Engineer: The target is an antibiotic biosynthesis monooxygenase family protein from Hyphomicrobiales, possibly one domain of it: MQCIAAKEQTREVATEVTVINKFAISPEAIDAFLAEFRAHRDLLAAQPGFLDGALYRKVDGPGRFTIVNLARWGSVEALRSARDALVRAYAARGEDPSSAYRRLGVEADLATYQALESY

The starting design is a 73-residue minibinder: SKLTLRELKRLTRERARRRGVDPDQFLRIFLFVSLGHIGDFEELDEDEEVNLDREEFEREFERIYELYRRYYR

Predicted starting complex, target first:
Amino acid sequence: MQCIAAKEQTREVATEVTVINKFAISPEAIDAFLAEFRAHRDLLAAQPGFLDGALYRKVDGPGRFTIVNLARWGSVEALRSARDALVRAYAARGEDPSSAYRRLGVEADLATYQALESY
Amino acid sequence: SKLTLRELKRLTRERARRRGVDPDQFLRIFLFVSLGHIGDFEELDEDEEVNLDREEFEREFERIYELYRRYYR
Repeated sequence: MQCIAAKEQTREVATEVTVINKFAISPEAIDAFLAEFRAHRDLLAAQPGFLDGALYRKVDGPGRFTIVNLARWGSVEALRSARDALVRAYAARGEDPSSAYRRLGVEADLATYQALESY
Repeated sequence: SKLTLRELKRLTRERARRRGVDPDQFLRIFLFVSLGHIGDFEELDEDEEVNLDREEFEREFERIYELYRRYYR
């Protein structure tokens, strides 16, 4: 049974989002950063609502960000729940999600994006 | 109206101090949970608007405070 009026009045619309993280990292810290980031990514990728991701290293260009990660999520709600779960995981180790990156001097630029179009 | 990052950081630290928790650690957790930020928060653009108004901030603060209280001291 389909109810058109109920579908139209649904408050929540699941909308995919992409988290783009850009990292500025010194050459001497990049291997340690990648180890920490891969562990962080593996925790997030295990959470409900994770779709896929890609990690990039800069090969050319004058910008200061040397590593970029893209992660797609099925909804902002799933992303929020995943971040809550990571807080719990880091707390169990006596850390917060930024602990390792602060020690490594990592600067990050992060925002959450909605695709305007695919082509 | 939406808060700036400067205002969010100030409000978050202020409220964390009132609750008797480490304001810098709490801010790091807040910025991660709400905005996904990892790393040094002092390098973020202070004038950028965040997608939270004051009412949304109050709800998010309480939610994250309960998370923090459960898993941190």

How does it sit?

Analyst: All structures and binding changes here are computed, not measured. On binder helix 2, Phe32 nestles among target His40, Arg83, Leu86, Val87 and Pro97. The following loop reaches target Ser98 and Tyr101, while binder helix 3 lies along target Arg80, Asp84, Val87 and Arg88.

Engineer: Take Arg63→Asp + Tyr72→His. Binder Arg63 salt-bridges target Asp84; binder Tyr72 touches target Val87, Ala91 and Glu95. Does this mutant at least match the start?

Analyst: No, it is predicted to fall short. Both new residues merely graze the target. Losing the salt bridge and the tyrosine's packing could each matter.

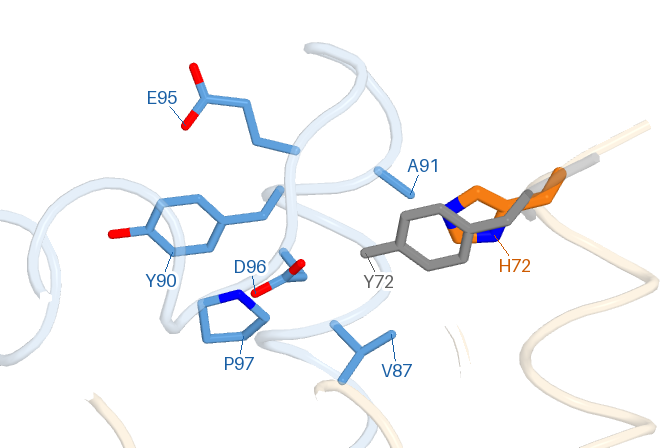
Tyr72→His near target Val87, Ala91 and Glu95, with the old side chain gray, the new orange and target residues blue. Dashes in these pictures mark polar contacts in a single prediction; some don't hold up in repeat predictions, and the text doesn't count them.

Engineer: Does Phe32→Tyr, at the ring lying among target His40, Leu86 and Pro97, tighten binding?

Analyst: No, predicted binding is essentially unchanged, so phenylalanine stays. Tyrosine keeps the packing and hydrogen-bonds to target His40, but binder Gly39 loses its backbone bond to target Ser98, perhaps offsetting that.

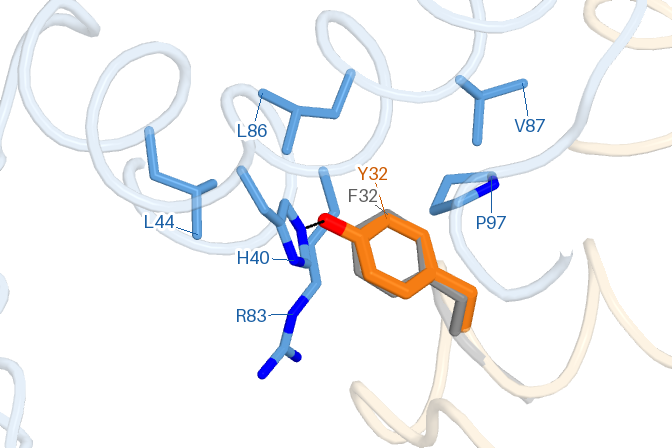
Phe32→Tyr among target His40, Leu86, Val87 and Pro97.

Engineer: Binder Ile38 touches target Phe23, Pro97 and Tyr101; binder Tyr71 touches target Arg88. Briefly, Ile38→Met + Tyr71→Glu and binding?

Analyst: A predicted improvement, making this the working design. Methionine meets target His40, Ser98 and Tyr101, and glutamate salt-bridges target Arg88. Flexible packing and charge pairing may both help.

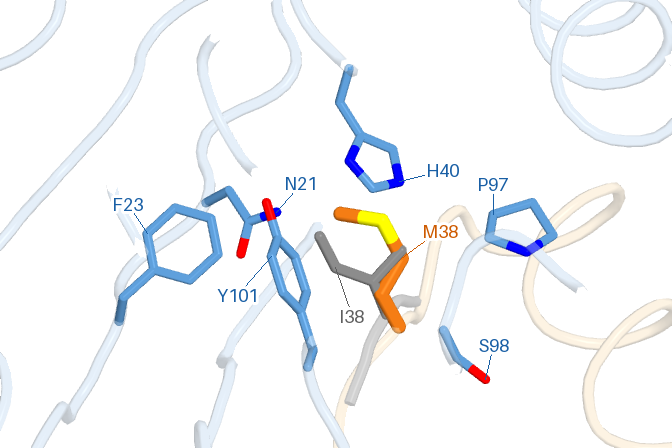
Ile38→Met near target His40, Ser98 and Tyr101.

Engineer: Binder Leu35 only brushes target Arg83 and Leu110. Is Leu35→Tyr at least as good as the working design?

Analyst: Yes, it matches it in the prediction, but isn't kept. The ring makes the same glancing contacts, apparently adding nothing.

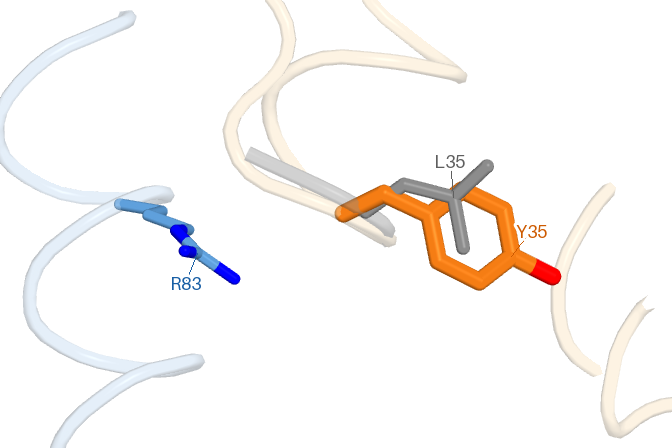
Leu35→Tyr beside target Arg83.

Engineer: Binder Ser34, on helix 2, grazes target Arg83. Does Ser34→Met bind more tightly?

Analyst: Yes, modelled binding is tighter, and the mutation is kept. Methionine rests against target Arg80, with a backbone hydrogen bond too, and binder Val33 gains one to target Arg83. The longer side chain may help seat this helix end.

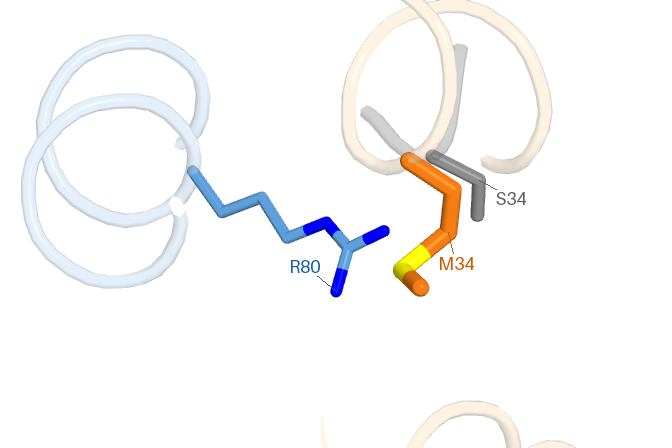
Ser34→Met beside target Arg80.

Engineer: Binder Arg63 pairs with target Asp84; binder Leu67 covers target Asp84, Val87 and Arg88. What does Arg63→His + Leu67→Ile do?

Analyst: It impairs predicted binding. Histidine replaces the salt bridge with a hydrogen bond, and isoleucine loses target Val87. Weaker charge attraction or poorer packing could be responsible.

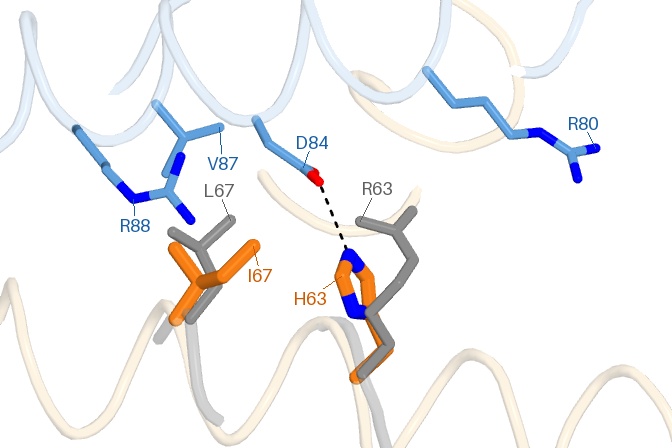
Arg63→His + Leu67→Ile near target Asp84, Val87 and Arg88.

Engineer: In the binder's loop, His37 has no stable contact, and Glu43 sits near the similarly negative target Glu107. Does His37→Ser + Glu43→Asp hold level with the working design?

Analyst: It is predicted to surpass it, and both carry forward. The new residues hardly touch the target, but binder Phe41 gains target Tyr101 and Arg102, and binder Met38 gains target Leu110. Reduced repulsion may let the loop settle, though neither mutation is tested alone.

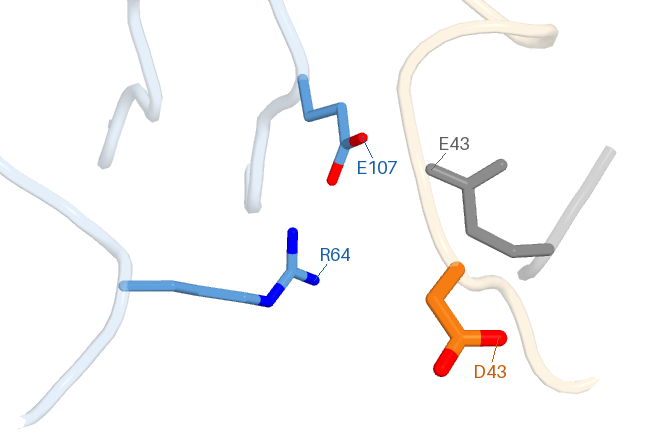
Glu43→Asp near target Arg64 and Glu107.

Engineer: Binder Ile29 touches target Val87 and Asp96; binder Phe32 touches target Arg83, Leu86, Val87 and Pro97. Is Ile29→Leu + Phe32→Ser tighter?

Analyst: No, computed binding is weaker. Leucine keeps both partners, but serine retains only target Pro97, probably being too small and polar for this hydrophobic patch.

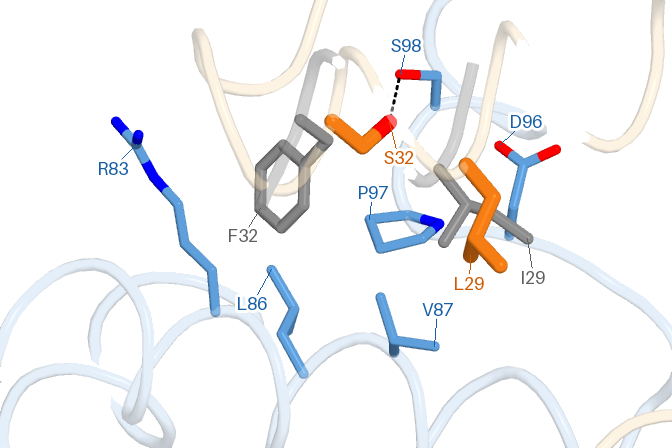
Ile29→Leu + Phe32→Ser near target Leu86, Val87, Asp96 and Pro97.

Engineer: And Ile29→Trp + Phe41→Gly? Besides that isoleucine, it replaces the loop residue lying against target Ser98, Tyr101 and Arg102 and pairing backbones with target Ala108.

Analyst: It greatly impairs predicted binding, and the binder shifts. Tryptophan adds target Ala91 and Glu95, but glycine holds no lasting contact. The loop may lose its anchor, or tryptophan's bulk may displace the helix.

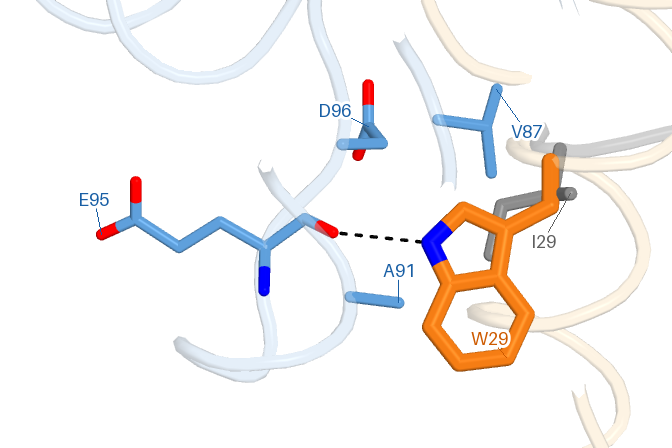
Ile29→Trp near target Val87, Ala91, Glu95 and Asp96.

Engineer: Phe32→Glu + Met34→Gly replaces the ring on the hydrophobic patch and the side chain against target Arg80. Does it clear the bar?

Analyst: No, it is predicted to fall far short. No reliable placement emerges, so contacts can't be read. Burying a charge and putting glycine in a helix are both plausible costs.

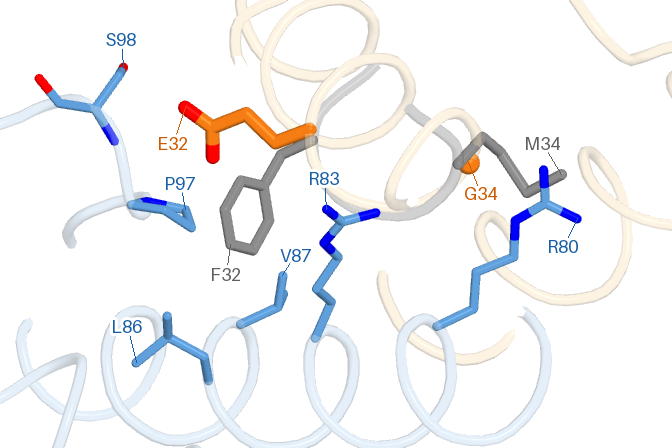
Phe32→Glu + Met34→Gly, laid onto the earlier design's pose, near target Arg80, Leu86 and Val87.

Engineer: Binder Val33 touches target Arg83, and binder Phe41 lies against target Tyr101 and Arg102. Does Val33→Gln + Phe41→Tyr bind more tightly?

Analyst: No, predicted binding is far weaker. Yet glutamine adds hydrogen bonds to target Asp84, and tyrosine keeps the old ring's partners. The contacts don't explain this loss.

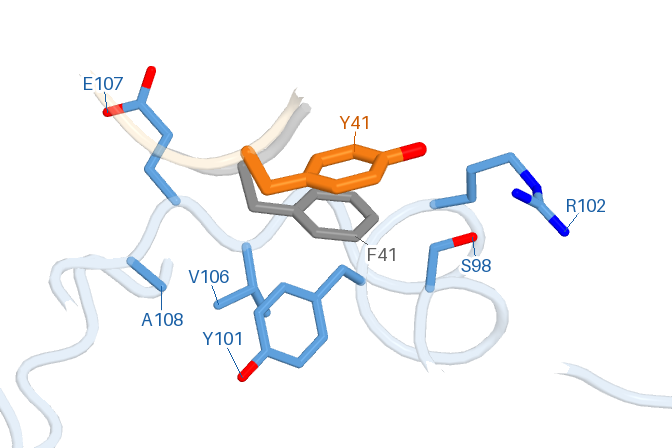
Phe41→Tyr near target Ser98, Tyr101, Arg102 and Ala108.

Engineer: Briefly, Phe32→Leu + Phe41→Leu, replacing the rings against target Val87 and Tyr101, respectively?

Analyst: Modelled binding suffers. Binder Leu32 keeps only target Pro97, and binder Leu41 just skims target Ala108. Hydrophobicity without a ring's breadth seems insufficient.

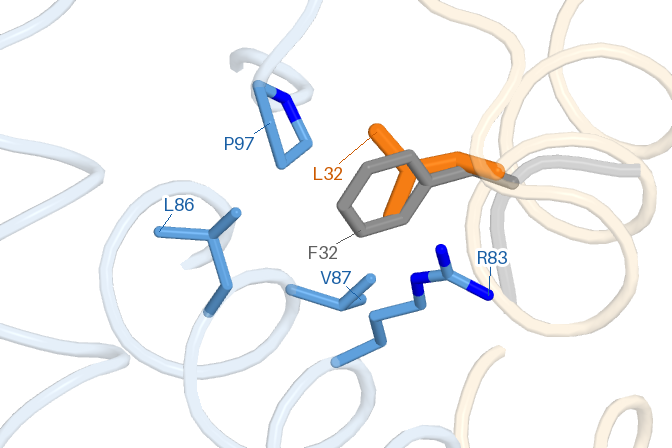
Phe32→Leu near target Arg83, Leu86, Val87 and Pro97.

Engineer: Binder Leu67 spans target Asp84, Val87 and Arg88. Does Leu67→Arg at least equal the working design?

Analyst: No, it falls short in the prediction. Arginine salt-bridges target Asp84 but leaves target Val87 and brings positive charge beside target Arg88. Those costs probably outweigh the new pairing.

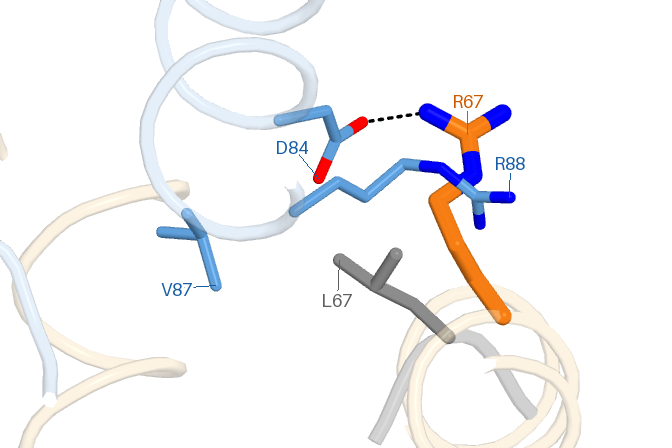
Leu67→Arg near target Asp84, Val87 and Arg88.

Engineer: Binder Leu35 brushes target Arg83; binder Glu71 pairs with target Arg88. Does Leu35→Phe + Glu71→Tyr strengthen binding?

Analyst: No, it is expected to weaken it. Phenylalanine makes only glancing contact, and tyrosine touches target Arg88 without a salt bridge. Since a ring at binder position 35 was tolerated earlier, the lost charge is the likelier cause.

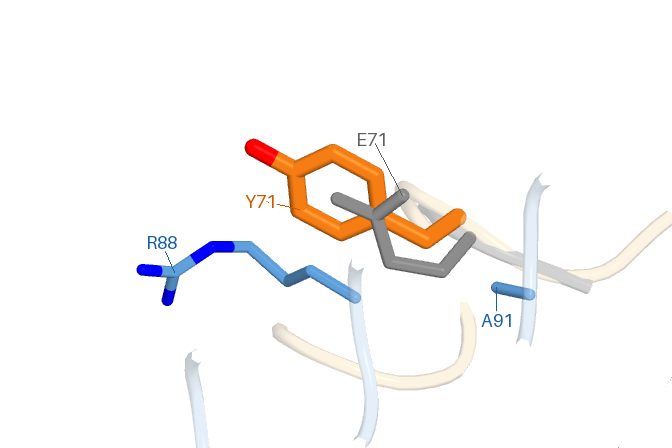
Glu71→Tyr near target Arg88 and Ala91.

Engineer: Binder Leu35 and Gly36, where helix 2 becomes loop, both graze target Arg83. What about Leu35→Glu + Gly36→Val?

Analyst: Predicted binding drops sharply. Glutamate meets target Leu79 and Arg83, valine finds no steady partner, and binder Val33 and Met34 lose their backbone bonds to the target. The turn may need glycine's flexibility, though glutamate could also contribute.

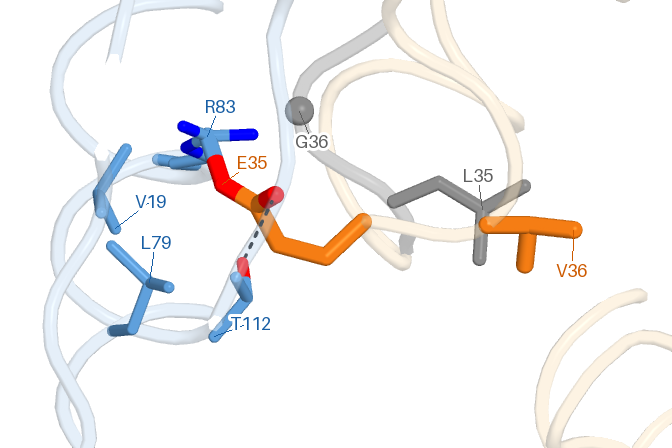
Leu35→Glu + Gly36→Val near target Leu79 and Arg83.

Engineer: Phe41→Tyr + Glu71→Tyr changes the ring against target Tyr101 and the acid paired with target Arg88. Does it meet the bar?

Analyst: No, computed binding falls short. The salt bridge disappears, and binder Tyr41 only skims target Glu107 and Ala108. Either could matter, although that tyrosine kept its packing in an earlier mutant.

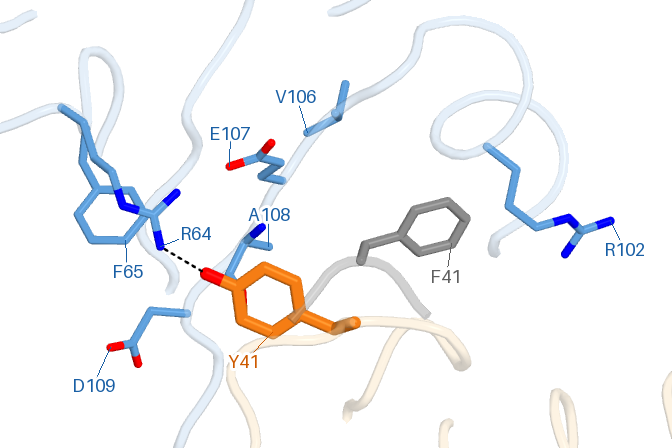
Phe41→Tyr near target Arg102, Glu107 and Ala108.

Engineer: Does Leu35→Thr, at that light contact with target Arg83, bind more tightly?

Analyst: No, predicted binding is weaker. Threonine also makes little contact, while binder Met38 and Phe41 lose some packing. Branching near the backbone, absent in leucine and tyrosine, may unsettle the helix end and adjoining loop.

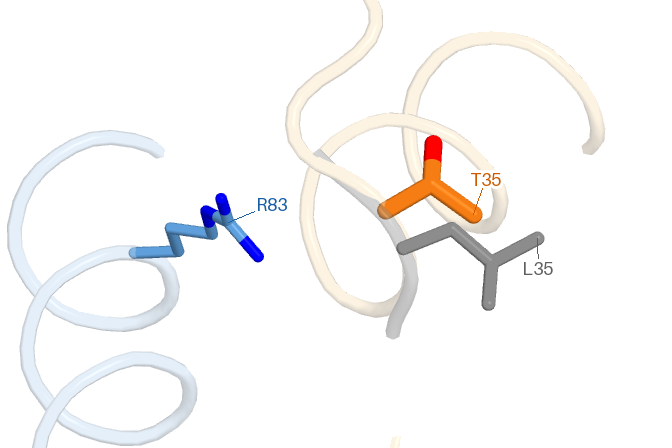
Leu35→Thr beside target Arg83.

Engineer: Which design comes out best?

Analyst: The one carrying Ser34→Met + His37→Ser + Ile38→Met + Glu43→Asp + Tyr71→Glu, with a confidently modelled interface and far better predicted binding than the start: SKLTLRELKRLTRERARRRGVDPDQFLRIFLFVMLGSMGDFEDLDEDEEVNLDREEFEREFERIYELYRREYR

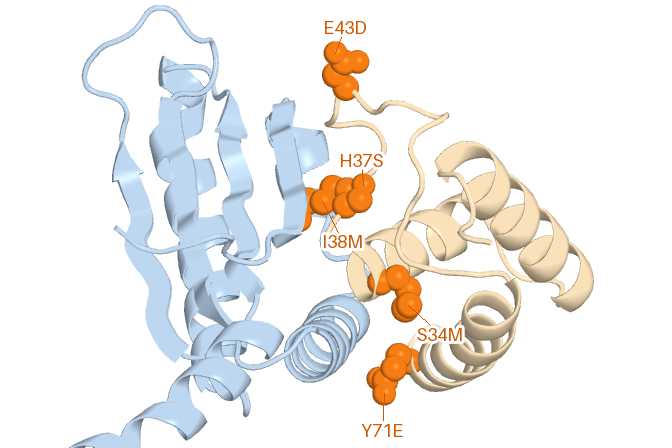
The final complex, with the target pale blue, the binder pale orange and changed side chains as orange spheres.

Engineer: What does this target want from a binder?

Analyst: The predictions favor two aromatic anchors: phenylalanine or tyrosine at binder position 32 against target Leu86, Val87 and Pro97, and binder Phe41 against target Tyr101 and Arg102. Binder Ile29, Leu67 and Tyr72 supply hydrophobic packing around target Val87, while flexible binder Met34 and Met38 reach target Arg80 and Tyr101. Binder Arg28, Arg63 and Glu71 offer opposite charges to target Asp96, Asp84 and Arg88, respectively.

They disfavor shrinking the anchors, removing the helix 3 salt bridges, or putting arginine at binder position 67 or threonine at 35. Less certainly, they favor keeping binder Val33 and Gly36, and holding negative charge away from target Glu107. An extra hydrogen bond alone doesn't assure better predicted binding.